# Side-chain substitutions in a minibinder against a methyl transferase-like protein

Target, a methyl transferase-like protein: MALGDVGVFHRFARLYDRAMYAADPTTLTAGLDLAERPVERVLDVGGGTGRASRALDVPQSVVLDAARGMLREARGHGLETVQGDAARLPVADQSIDAVLVVDALHHMADADGVVAAAYRALRPGGALVIREFDPTTLRGRGLVAAERLVGFDSRFLAADALADRMAAGGFRASVPDRGFGYTVAGVKPAGTGEEGAPAESADGTTDGARDAEGTADDSRHADAPSNQ

Starting minibinder: SFFSEEEIDDQLDNFDDALDNNDDVAELAKELKADFEEENLLDPDILRAKVAEAYAKANGGEPISEDVLDSLVAIMLKMVDRV

The two are predicted to dock like this:
């Protein structure tokens, strides 16, 4: 007997979700191209079986997901994986070049926490690229209906609302693609300080959201707008 | 209905592309078809009753509207038929 309630309609909702917006690598590439540093290390948050990671040509992509079964399949595709919570990324501060959240944010209870965790994990100039579905479109209404059919507590955001949350999290946000499926990309500002680069590394209590760029200007000095 | 025929056709075209180009979709689709066969959901009357029952259960007894029910049943049967 199946464990618990493997419902046929749960499988339908998952299939509908994945099939109605089959990956378009050009929209992920457009978001990643906004990064202001080379993108060599990518964290695919909520990446499931690694569909987004497999669509990209980057030197290293790691799939993070809470579901062990999804990660086993991702490893079957040759991907590196880590089990974890999207709002508490198990990576050092400022250690990765891009974070992807593809078709996954609406299942996460703490969207702002995910944005904040991504900001801490990203190197200056790195990018957070999120793809989601706009619940106000005709197709989005269908997706909401399919998820209500199975009782998911999904939290869909329209593109500008998500961009605003990313901006509140410290990113320079833009919306390179709009529609039923949309992409929001946020770039972590490079430091503006002219002083020392921040100490990076794992000492996570730095004010990583604002790295110690020390900020570049010559009339205000060093210590106030610069990171410490 | 909730979706027009054109909107359903567009969704099925996307589904066909996903079946051809996405292993995850292809695997889920095979599993869904097997479930439909096992539970006799290829019969539209049985499927319709099951969808209505599942919706009400998931939504605190709120009945699904006939428009939404029609569209979900049509999409499900057409998706499974393509697998």
């Amino acid at each position: 007997m199946a464990l618990g309630d493997v419902g046929v309609f749960h499988r339908f909702a998952r299939l509908y979700d994945r099939a109605m917006y089959a990956a378009d690598p050009t929209t992920l590439t457009a978001g990643l191209d906004l990064a202001e540093r080379p993108v060599e290390r990518v964290l695919d948050v909520g990446g499931g079986t690694g569909r987004a990671s497999r669509a990209l040509d980057v030197p290293q992509s790691v799939v993070l997901d809470a579901a062990r079964g999804m990660l086993r399949e991702a490893r079957g595709h040759g991907l590196e994986t880590v089990q974890g919570d999207a709002a508490r990324l198990p990576v050092a501060d400022q250690s990765i070049d891009a974070v992807l959240v593809v078709d996954a944010l609406h299942h996460m209870a703490d969207a702002d926490g995910v944005v904040a965790a991504a900001y801490r994990a990203l190197r200056p100039g790195g990018a957070l690229v999120i793809r989601e579905f706009d619940p106000t479109t005709l197709r989005g209404r269908g997706l909401v209906a399919a998820e209500r059919l199975v009782g998911f507590d999904s939290r869909f955001l329209a593109a500008d609302a998500l961009a605003d949350r990313m901006a509140a999290g410290g990113f320079r946000a833009s919306v390179p693609d709009r529609g039923f499926g949309y992409t929001v990309a946020g770039v972590k500002p490079a430091g503006t300080g002219e002083e020392g680069a921040p100490a990076e590394s794992a000492d996570g209590t730095t004010d990583g959201a604002r790295d110690a760029e020390g900020t570049a200007d010559d009339s205000r000095h060093a210590d106030a707008p610069s990171n410490q | 209905s909730f979706f027009s025929e054109e909107e359903i056709d567009d969704q099925l075209d996307n589904f066909d592309d996903a079946l051809d180009n996405n292993d995850d979709v292809a695997e889920l689709a095979k599993e869904l078809k097997a479930d439909f066969e096992e539970e006799n959901l290829l019969d539209p009357d049985i499927l319709r009753a099951k969808v209505a029952e599942a919706y009400a259960k998931a939504n605190g007894g709120e009945p699904i509207s006939e428009d939404v029910l029609d569209s979900l049943v049509a999409i499900m049967l057409k998706m499974v038929d393509r697998v």

All structures and binding outcomes described here come from computation, not experiment.

## 1. E31I+L41F+A58S

The variant E31I+L41F+A58S is predicted to bind about as well as the starting design, which remains the running best. In binder helix 2, Ile31 still touches target Arg11 but cannot form the salt bridge that Glu31 makes. Phe41, in a loop, extends a contact with target Val8 to Asp5 and Phe9, while Ser58 in helix 3 adds a hydrogen bond to the backbone of target Leu149. These gains may offset the lost charge pair.

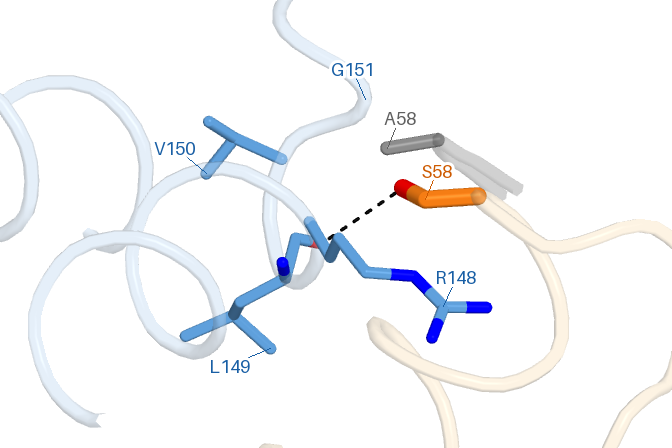
A58S near target Arg148 to Gly151, with the old side chain in gray, the new one in orange and target residues in blue. Throughout, dashed lines are the polar contacts of just the one model drawn; the text goes by what most predictions agree on, which may be fewer bonds.

## 2. N14Q+L32K+E39Q

N14Q+L32K+E39Q is predicted to bind worse, and is set aside. The variant cannot be placed reliably on the target, so only the old contacts offer clues. Binder Asn14 and Glu39 make little contact, whereas Leu32 in helix 2 nestles among target Arg11, Phe12 and Leu15. A positive charge in this largely nonpolar site, beside an arginine, is the likeliest cause.

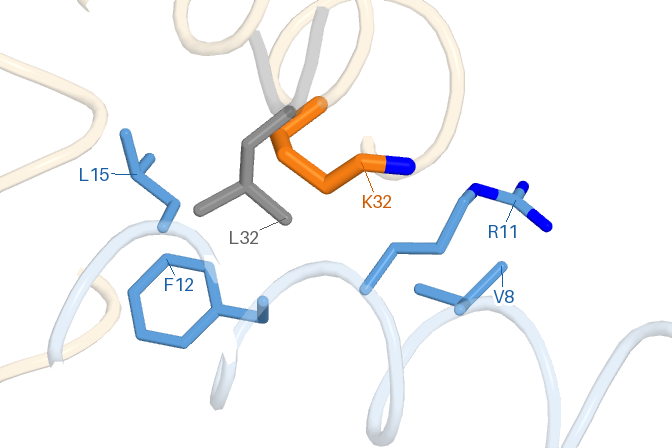
L32K with target Val8, Arg11, Phe12 and Leu15.

## 3. A54N+K57A+A58E

A54N+K57A+A58E, all in binder helix 3, is predicted to strengthen binding and becomes the running best. Asn54 keeps the alanine's contact with target Phe9, and its amide adds a hydrogen bond to the backbone of target Leu149. Glu58 lies along target Leu149, Val150 and Gly151, where alanine reaches only Val150. Position 57 has no steady contact either way. The longer side chains plausibly secure this helix end of the target, although binder Asp10 loses its salt bridge to target Arg139.

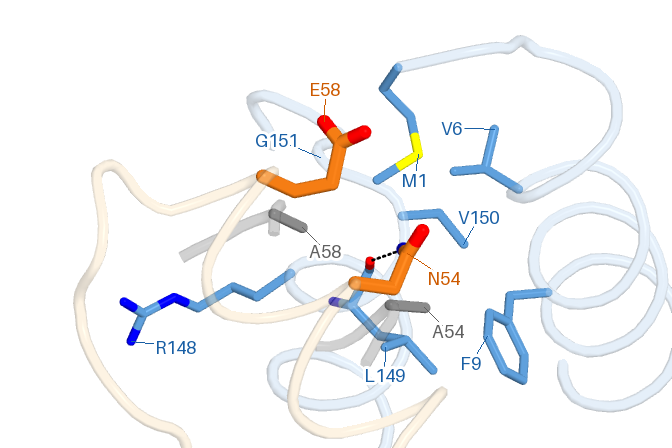
A58E and A54N with target Phe9, Arg148 to Gly151 and nearby residues.

## 4. M76F

M76F is predicted to be harmful, so methionine stays. Met76 in binder helix 4 rests against target Phe9 and Phe12, and phenylalanine touches both while also reaching Leu149. However, binder Leu47 loses target Phe9, and binder Val51 loses target Leu149. The rigid ring may crowd its neighbors in a space that flexible methionine fills comfortably.

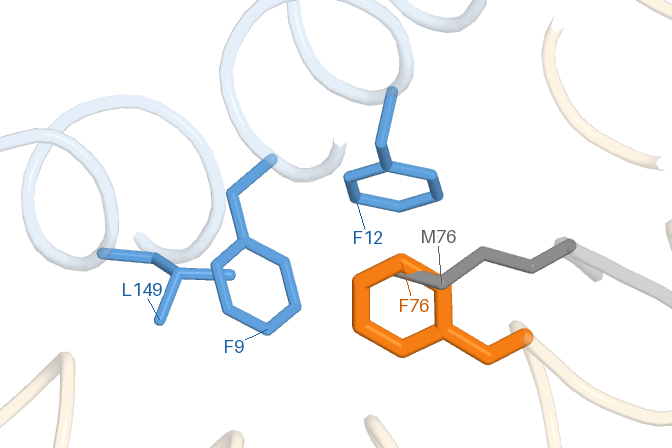
M76F with target Phe9, Phe12 and Leu149.

## 5. E7W+A57I

With E7W+A57I, the binder is predicted to bind more weakly, and neither substitution is kept. Glu7 in helix 1 touches target Leu138 and forms a salt bridge with Arg139. Trp7 lies against target Arg139 and Phe180 but has no charge to offer, and the hydrogen bond from binder Gln11 to target Tyr16 also disappears. Since Ile57 makes no steady contact, position 7 is the more probable source.

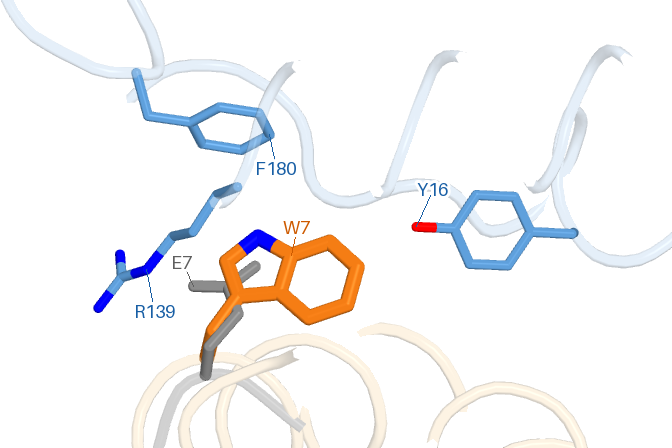
E7W with target Tyr16, Arg139 and Phe180, the old binder superimposed on the new pose.

## 6. E39H+E58F+I75M

E39H+E58F+I75M is predicted to weaken binding and is dropped. His39 in binder helix 2 gains a hydrogen bond to target Asp5, while Phe58 trades target Leu149 for Val6. In helix 4, Ile75 sits against target Phe12 and Tyr16, but Met75 only grazes Tyr16 and Met20. The lost nonpolar packing may outweigh the new polar bond.

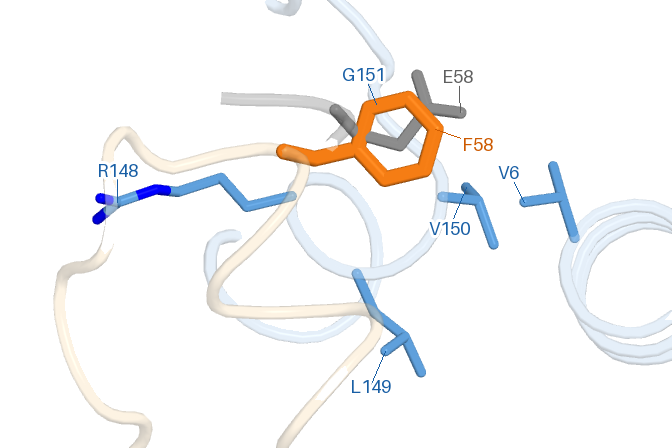
E58F with target Val6 and Arg148 to Gly151.

## 7. F3M

F3M is predicted to be harmless but brings no clear gain, leaving the running best unchanged. In the binder's N-terminal loop, Phe3 touches target Leu138 and Gly142, whereas methionine retains only Leu138. The adjacent binder Phe2 picks up target Ala145 and a backbone hydrogen bond to Arg141. This loop seems able to adjust without an aromatic ring at position 3.

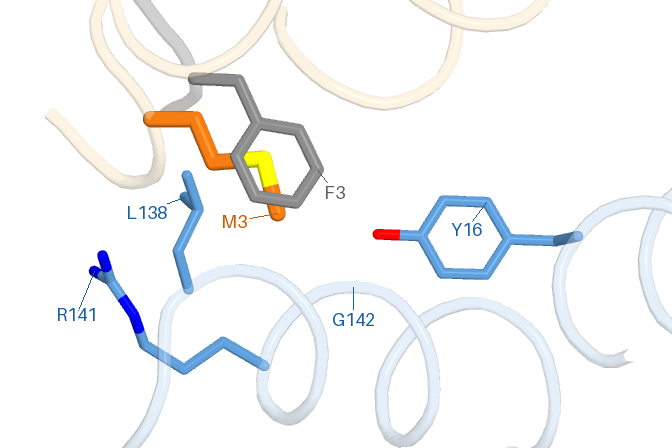
F3M with target Tyr16, Leu138, Arg141 and Gly142.

## 8. N54A

N54A, which restores the starting residue, is predicted to be deleterious, so Asn54 is retained. Alanine still touches target Phe9 but loses the hydrogen bond to the Leu149 backbone. A new salt bridge between binder Lys50 and target Asp5 does not make up the difference. This single reversal indicates that Asn54 contributes to the gain in variant 3.

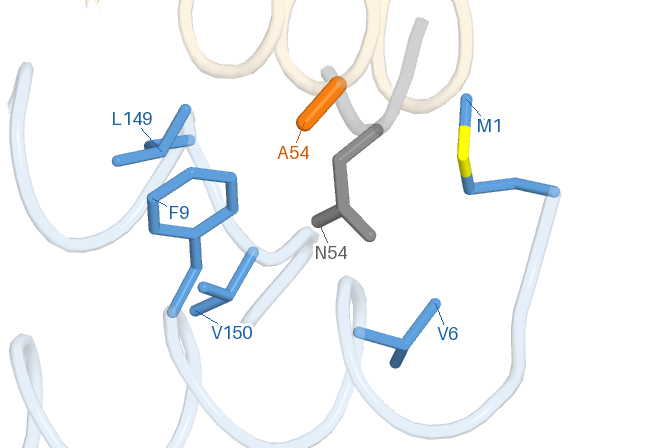
N54A with target Val6, Phe9, Leu149, Val150 and Met1.

## 9. Q11L

The single substitution Q11L is predicted to bind more tightly, making this variant the running best. Gln11 in binder helix 1 hydrogen-bonds to target Tyr16 and touches Met20. Leucine gives up that bond but fits against target Met20, Leu138 and Arg139. Target Arg141 also gains a backbone hydrogen bond from binder Phe2 and a salt bridge with binder Glu7. Burying nonpolar surface here appears to be worth more than one hydrogen bond, whose partners could equally bond to water.

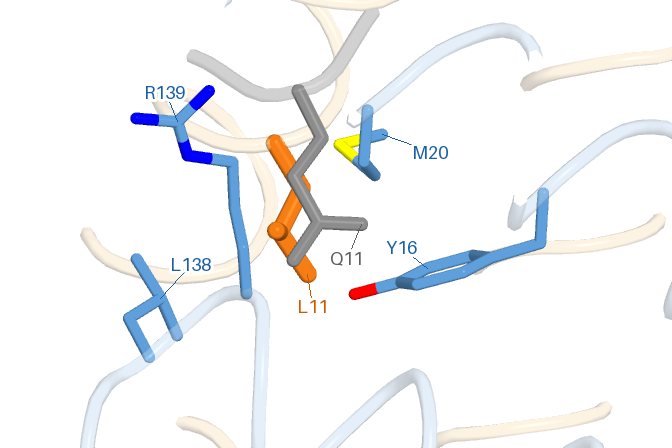
Q11L with target Tyr16, Met20, Leu138 and Arg139.

## 10. F3Y+L28I+E53V

F3Y+L28I+E53V is predicted to bind worse and is not carried forward. Binder Tyr3 forms hydrogen bonds to target Tyr16 and the Arg139 backbone, but leaves Arg141 and Gly142. Meanwhile binder Glu7 loses its salt bridge to target Arg141, and binder Leu11 loses target Leu138. In helix 2, Ile28 exchanges target Arg18 for Arg11, and position 53 stays off the interface. The new bonds may come at the price of disturbed packing around helix 1.

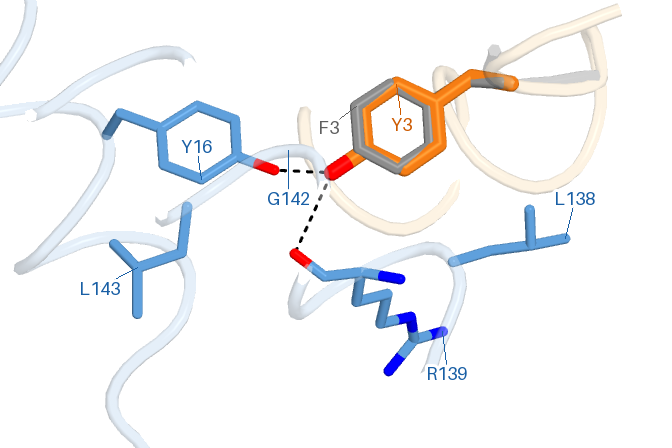
F3Y with target Tyr16, Leu138, Arg139, Gly142 and Leu143, the old binder superimposed on the new pose.

## 11. L32M+D35L+V51F

L32M+D35L+V51F is predicted to bind far more weakly and is rejected. No dependable model of the complex emerges. In the running best, Leu32 fits among target Arg11, Phe12 and Leu15, Asp35 forms a salt bridge with target Arg11, and Val51 meets target Phe9. Reshaping two packed side chains while removing a charge pair may be more than this surface can accommodate, but the individual effects are unknown.

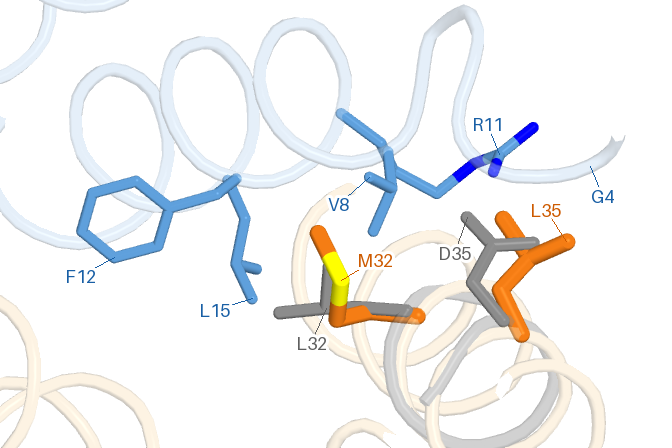
L32M and D35L with target Val8, Arg11, Phe12, Leu15 and Gly4, the variant superimposed on the earlier design's pose.

## 12. E7K+F15H+N22D

For E7K+F15H+N22D, binding is predicted to be much worse, and the running best stands. Binder Lys7 replaces the salt bridge to target Arg141 with a like charge, and binder residues 2 and 3 also lose interactions with that arginine. His15 in helix 1 still touches target Leu15 and Ala19, but is more polar than phenylalanine. Either substitution could be costly, and a new salt bridge from binder loop residue Asp22 to target Arg51 does not rescue the variant.

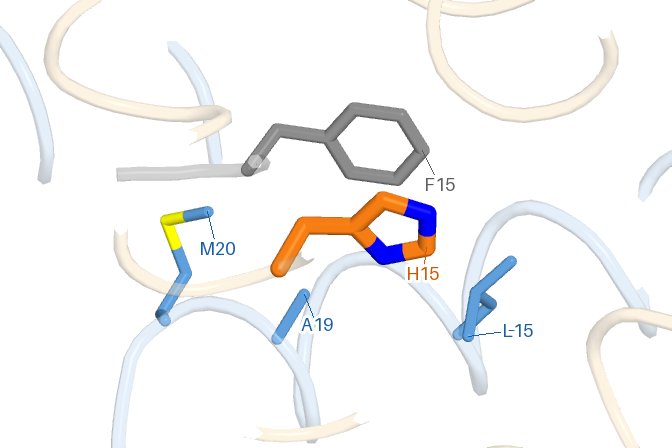
F15H with target Leu15, Ala19 and Met20.

## 13. N54V

N54V is predicted to be neutral, and asparagine remains. Binder Val54 cannot make the side-chain hydrogen bond to the backbone of target Leu149, but touches target Asp5, Val6, Phe9 and Leu149. Taken with N54A, this suggests that position 54 needs to reach Leu149, and that either a hydrogen bond or broader packing will serve.

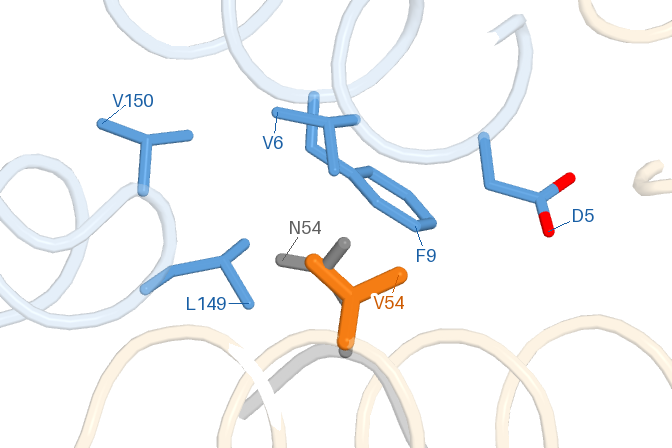
N54V with target Asp5, Val6, Phe9, Leu149 and Val150.

## 14. F3Y+D35K+F36V

F3Y+D35K+F36V is predicted to leave binding about the same, so it is not adopted. Binder Tyr3 here hydrogen-bonds to the backbone of target Leu138 and Gly142. In helix 2, Lys35 touches target Val8 and Arg11 without the former salt bridge, and Val36 only brushes Val8. Binder Glu7 also loses its pairing with target Arg141. The tyrosine may compensate, but the contacts do not fully explain why these losses are tolerated.

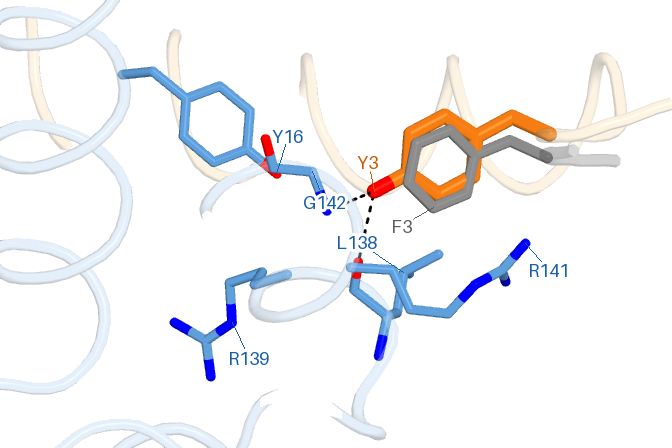
F3Y with target Tyr16, Leu138, Arg139, Arg141 and Gly142.

## 15. E39Q+Y55L+N59R

E39Q+Y55L+N59R is predicted to weaken binding and is discarded. Binder position 39 remains marginal. Tyr55 in helix 3 and Asn59 in the following loop both hydrogen-bond to target Arg148, the latter through the target backbone. Leu55 keeps only target Leu149, Arg59 finds no steady partner, and binder Glu62 loses its salt bridge to Arg148. Dismantling this polar network probably accounts for the result.

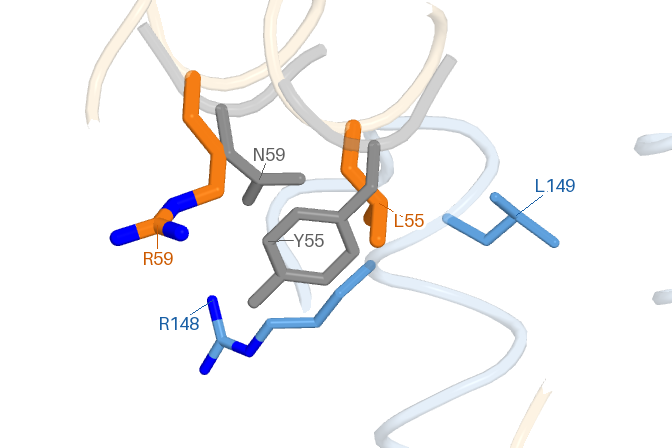
Y55L and N59R with target Arg148 and Leu149.

## 16. F3M+N14V

F3M+N14V is predicted to be beneficial and becomes the running best. Binder Met3 keeps target Leu138 and Arg141 while releasing Gly142. In helix 1, Asn14 touches only target Met20, whereas Val14 also reaches Arg139, extending the nonpolar patch beside binder Leu11. The neutral result for F3M alone points toward valine as the source, although that comparison precedes Q11L and N14V is never tested by itself.

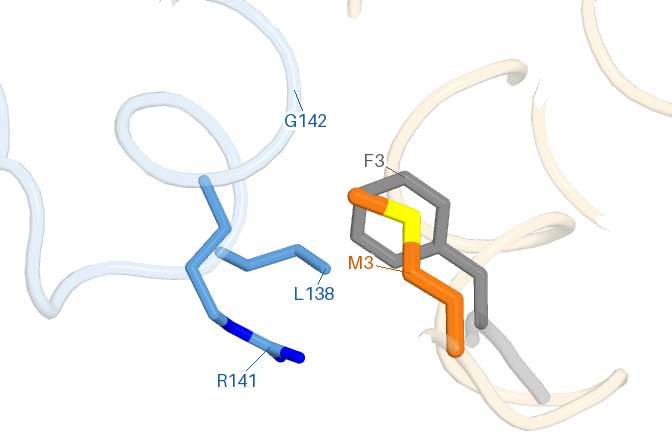
F3M with target Leu138, Arg141 and Gly142.

## 17. K50M+E58D+M79K

K50M+E58D+M79K is predicted to be strongly deleterious, and none of it is kept. Binder Met50 retains target Phe9 and adds Leu3, while the shorter Asp58 no longer reaches target Leu149. In helix 4, Met79 lies against target Phe12 and Tyr16, but Lys79 scarcely meets them, and binder Leu72 also loses Phe12. The cost of bringing a charge into this aromatic patch is a plausible main cause.

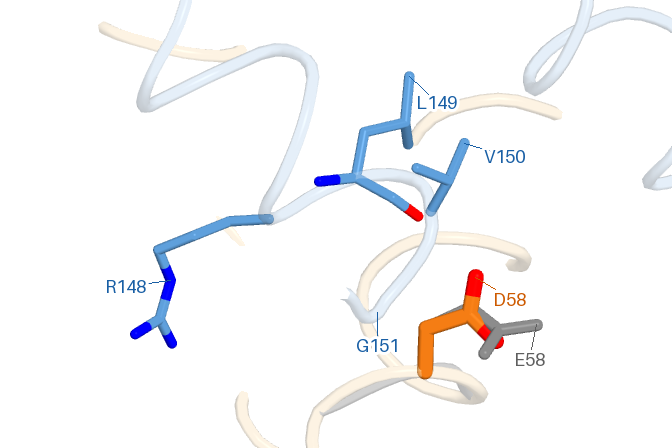
E58D with target Arg148 to Gly151.

## The resulting design

Variant 16 is the overall best and is predicted to bind far better than the starting design, with a confidently modelled interface. It carries F3M+Q11L+N14V+A54N+K57A+A58E.

Final sequence: SFMSEEEIDDLLDVFDDALDNNDDVAELAKELKADFEEENLLDPDILRAKVAENYAAENGGEPISEDVLDSLVAIMLKMVDRV

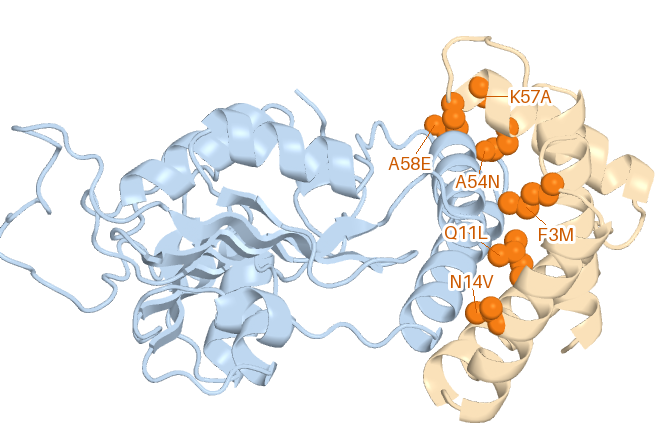
The final complex, with the target in pale blue, the binder in pale orange and side chains that differ from the start as orange spheres.

## What the predictions favor

The predictions favor a well-fitted nonpolar cover over target Val8, Phe9, Phe12, Leu15 and Tyr16, supplied chiefly by binder Phe15, Leu32, Val51, Ile75, Met76 and Met79. Aliphatic side chains at binder positions 11 and 14 extend this cover to target Met20 and Arg139, with the clearest evidence for Leu11. Position 3 accepts phenylalanine or methionine.

At target Leu149, binder position 54 does better with asparagine or valine than with alanine, and Glu58 adds contact alongside. Target Arg148 appears to want polar partners, namely binder Tyr55, Asn59 and Glu62. An acidic residue at binder position 7 suits target Arg139 and Arg141. Binder Glu31 and Asp35 pair with target Arg11, but each salt bridge can be lost in an otherwise altered variant without a net predicted penalty.

Phenylalanine at binder position 76 is best avoided. So, more tentatively because they occur only in combinations, are lysine at 7, 32 or 79, histidine at 15, and substitutions that break the network around target Arg148. A new hydrogen bond or salt bridge is a poor guide to predicted binding if the surrounding packing suffers.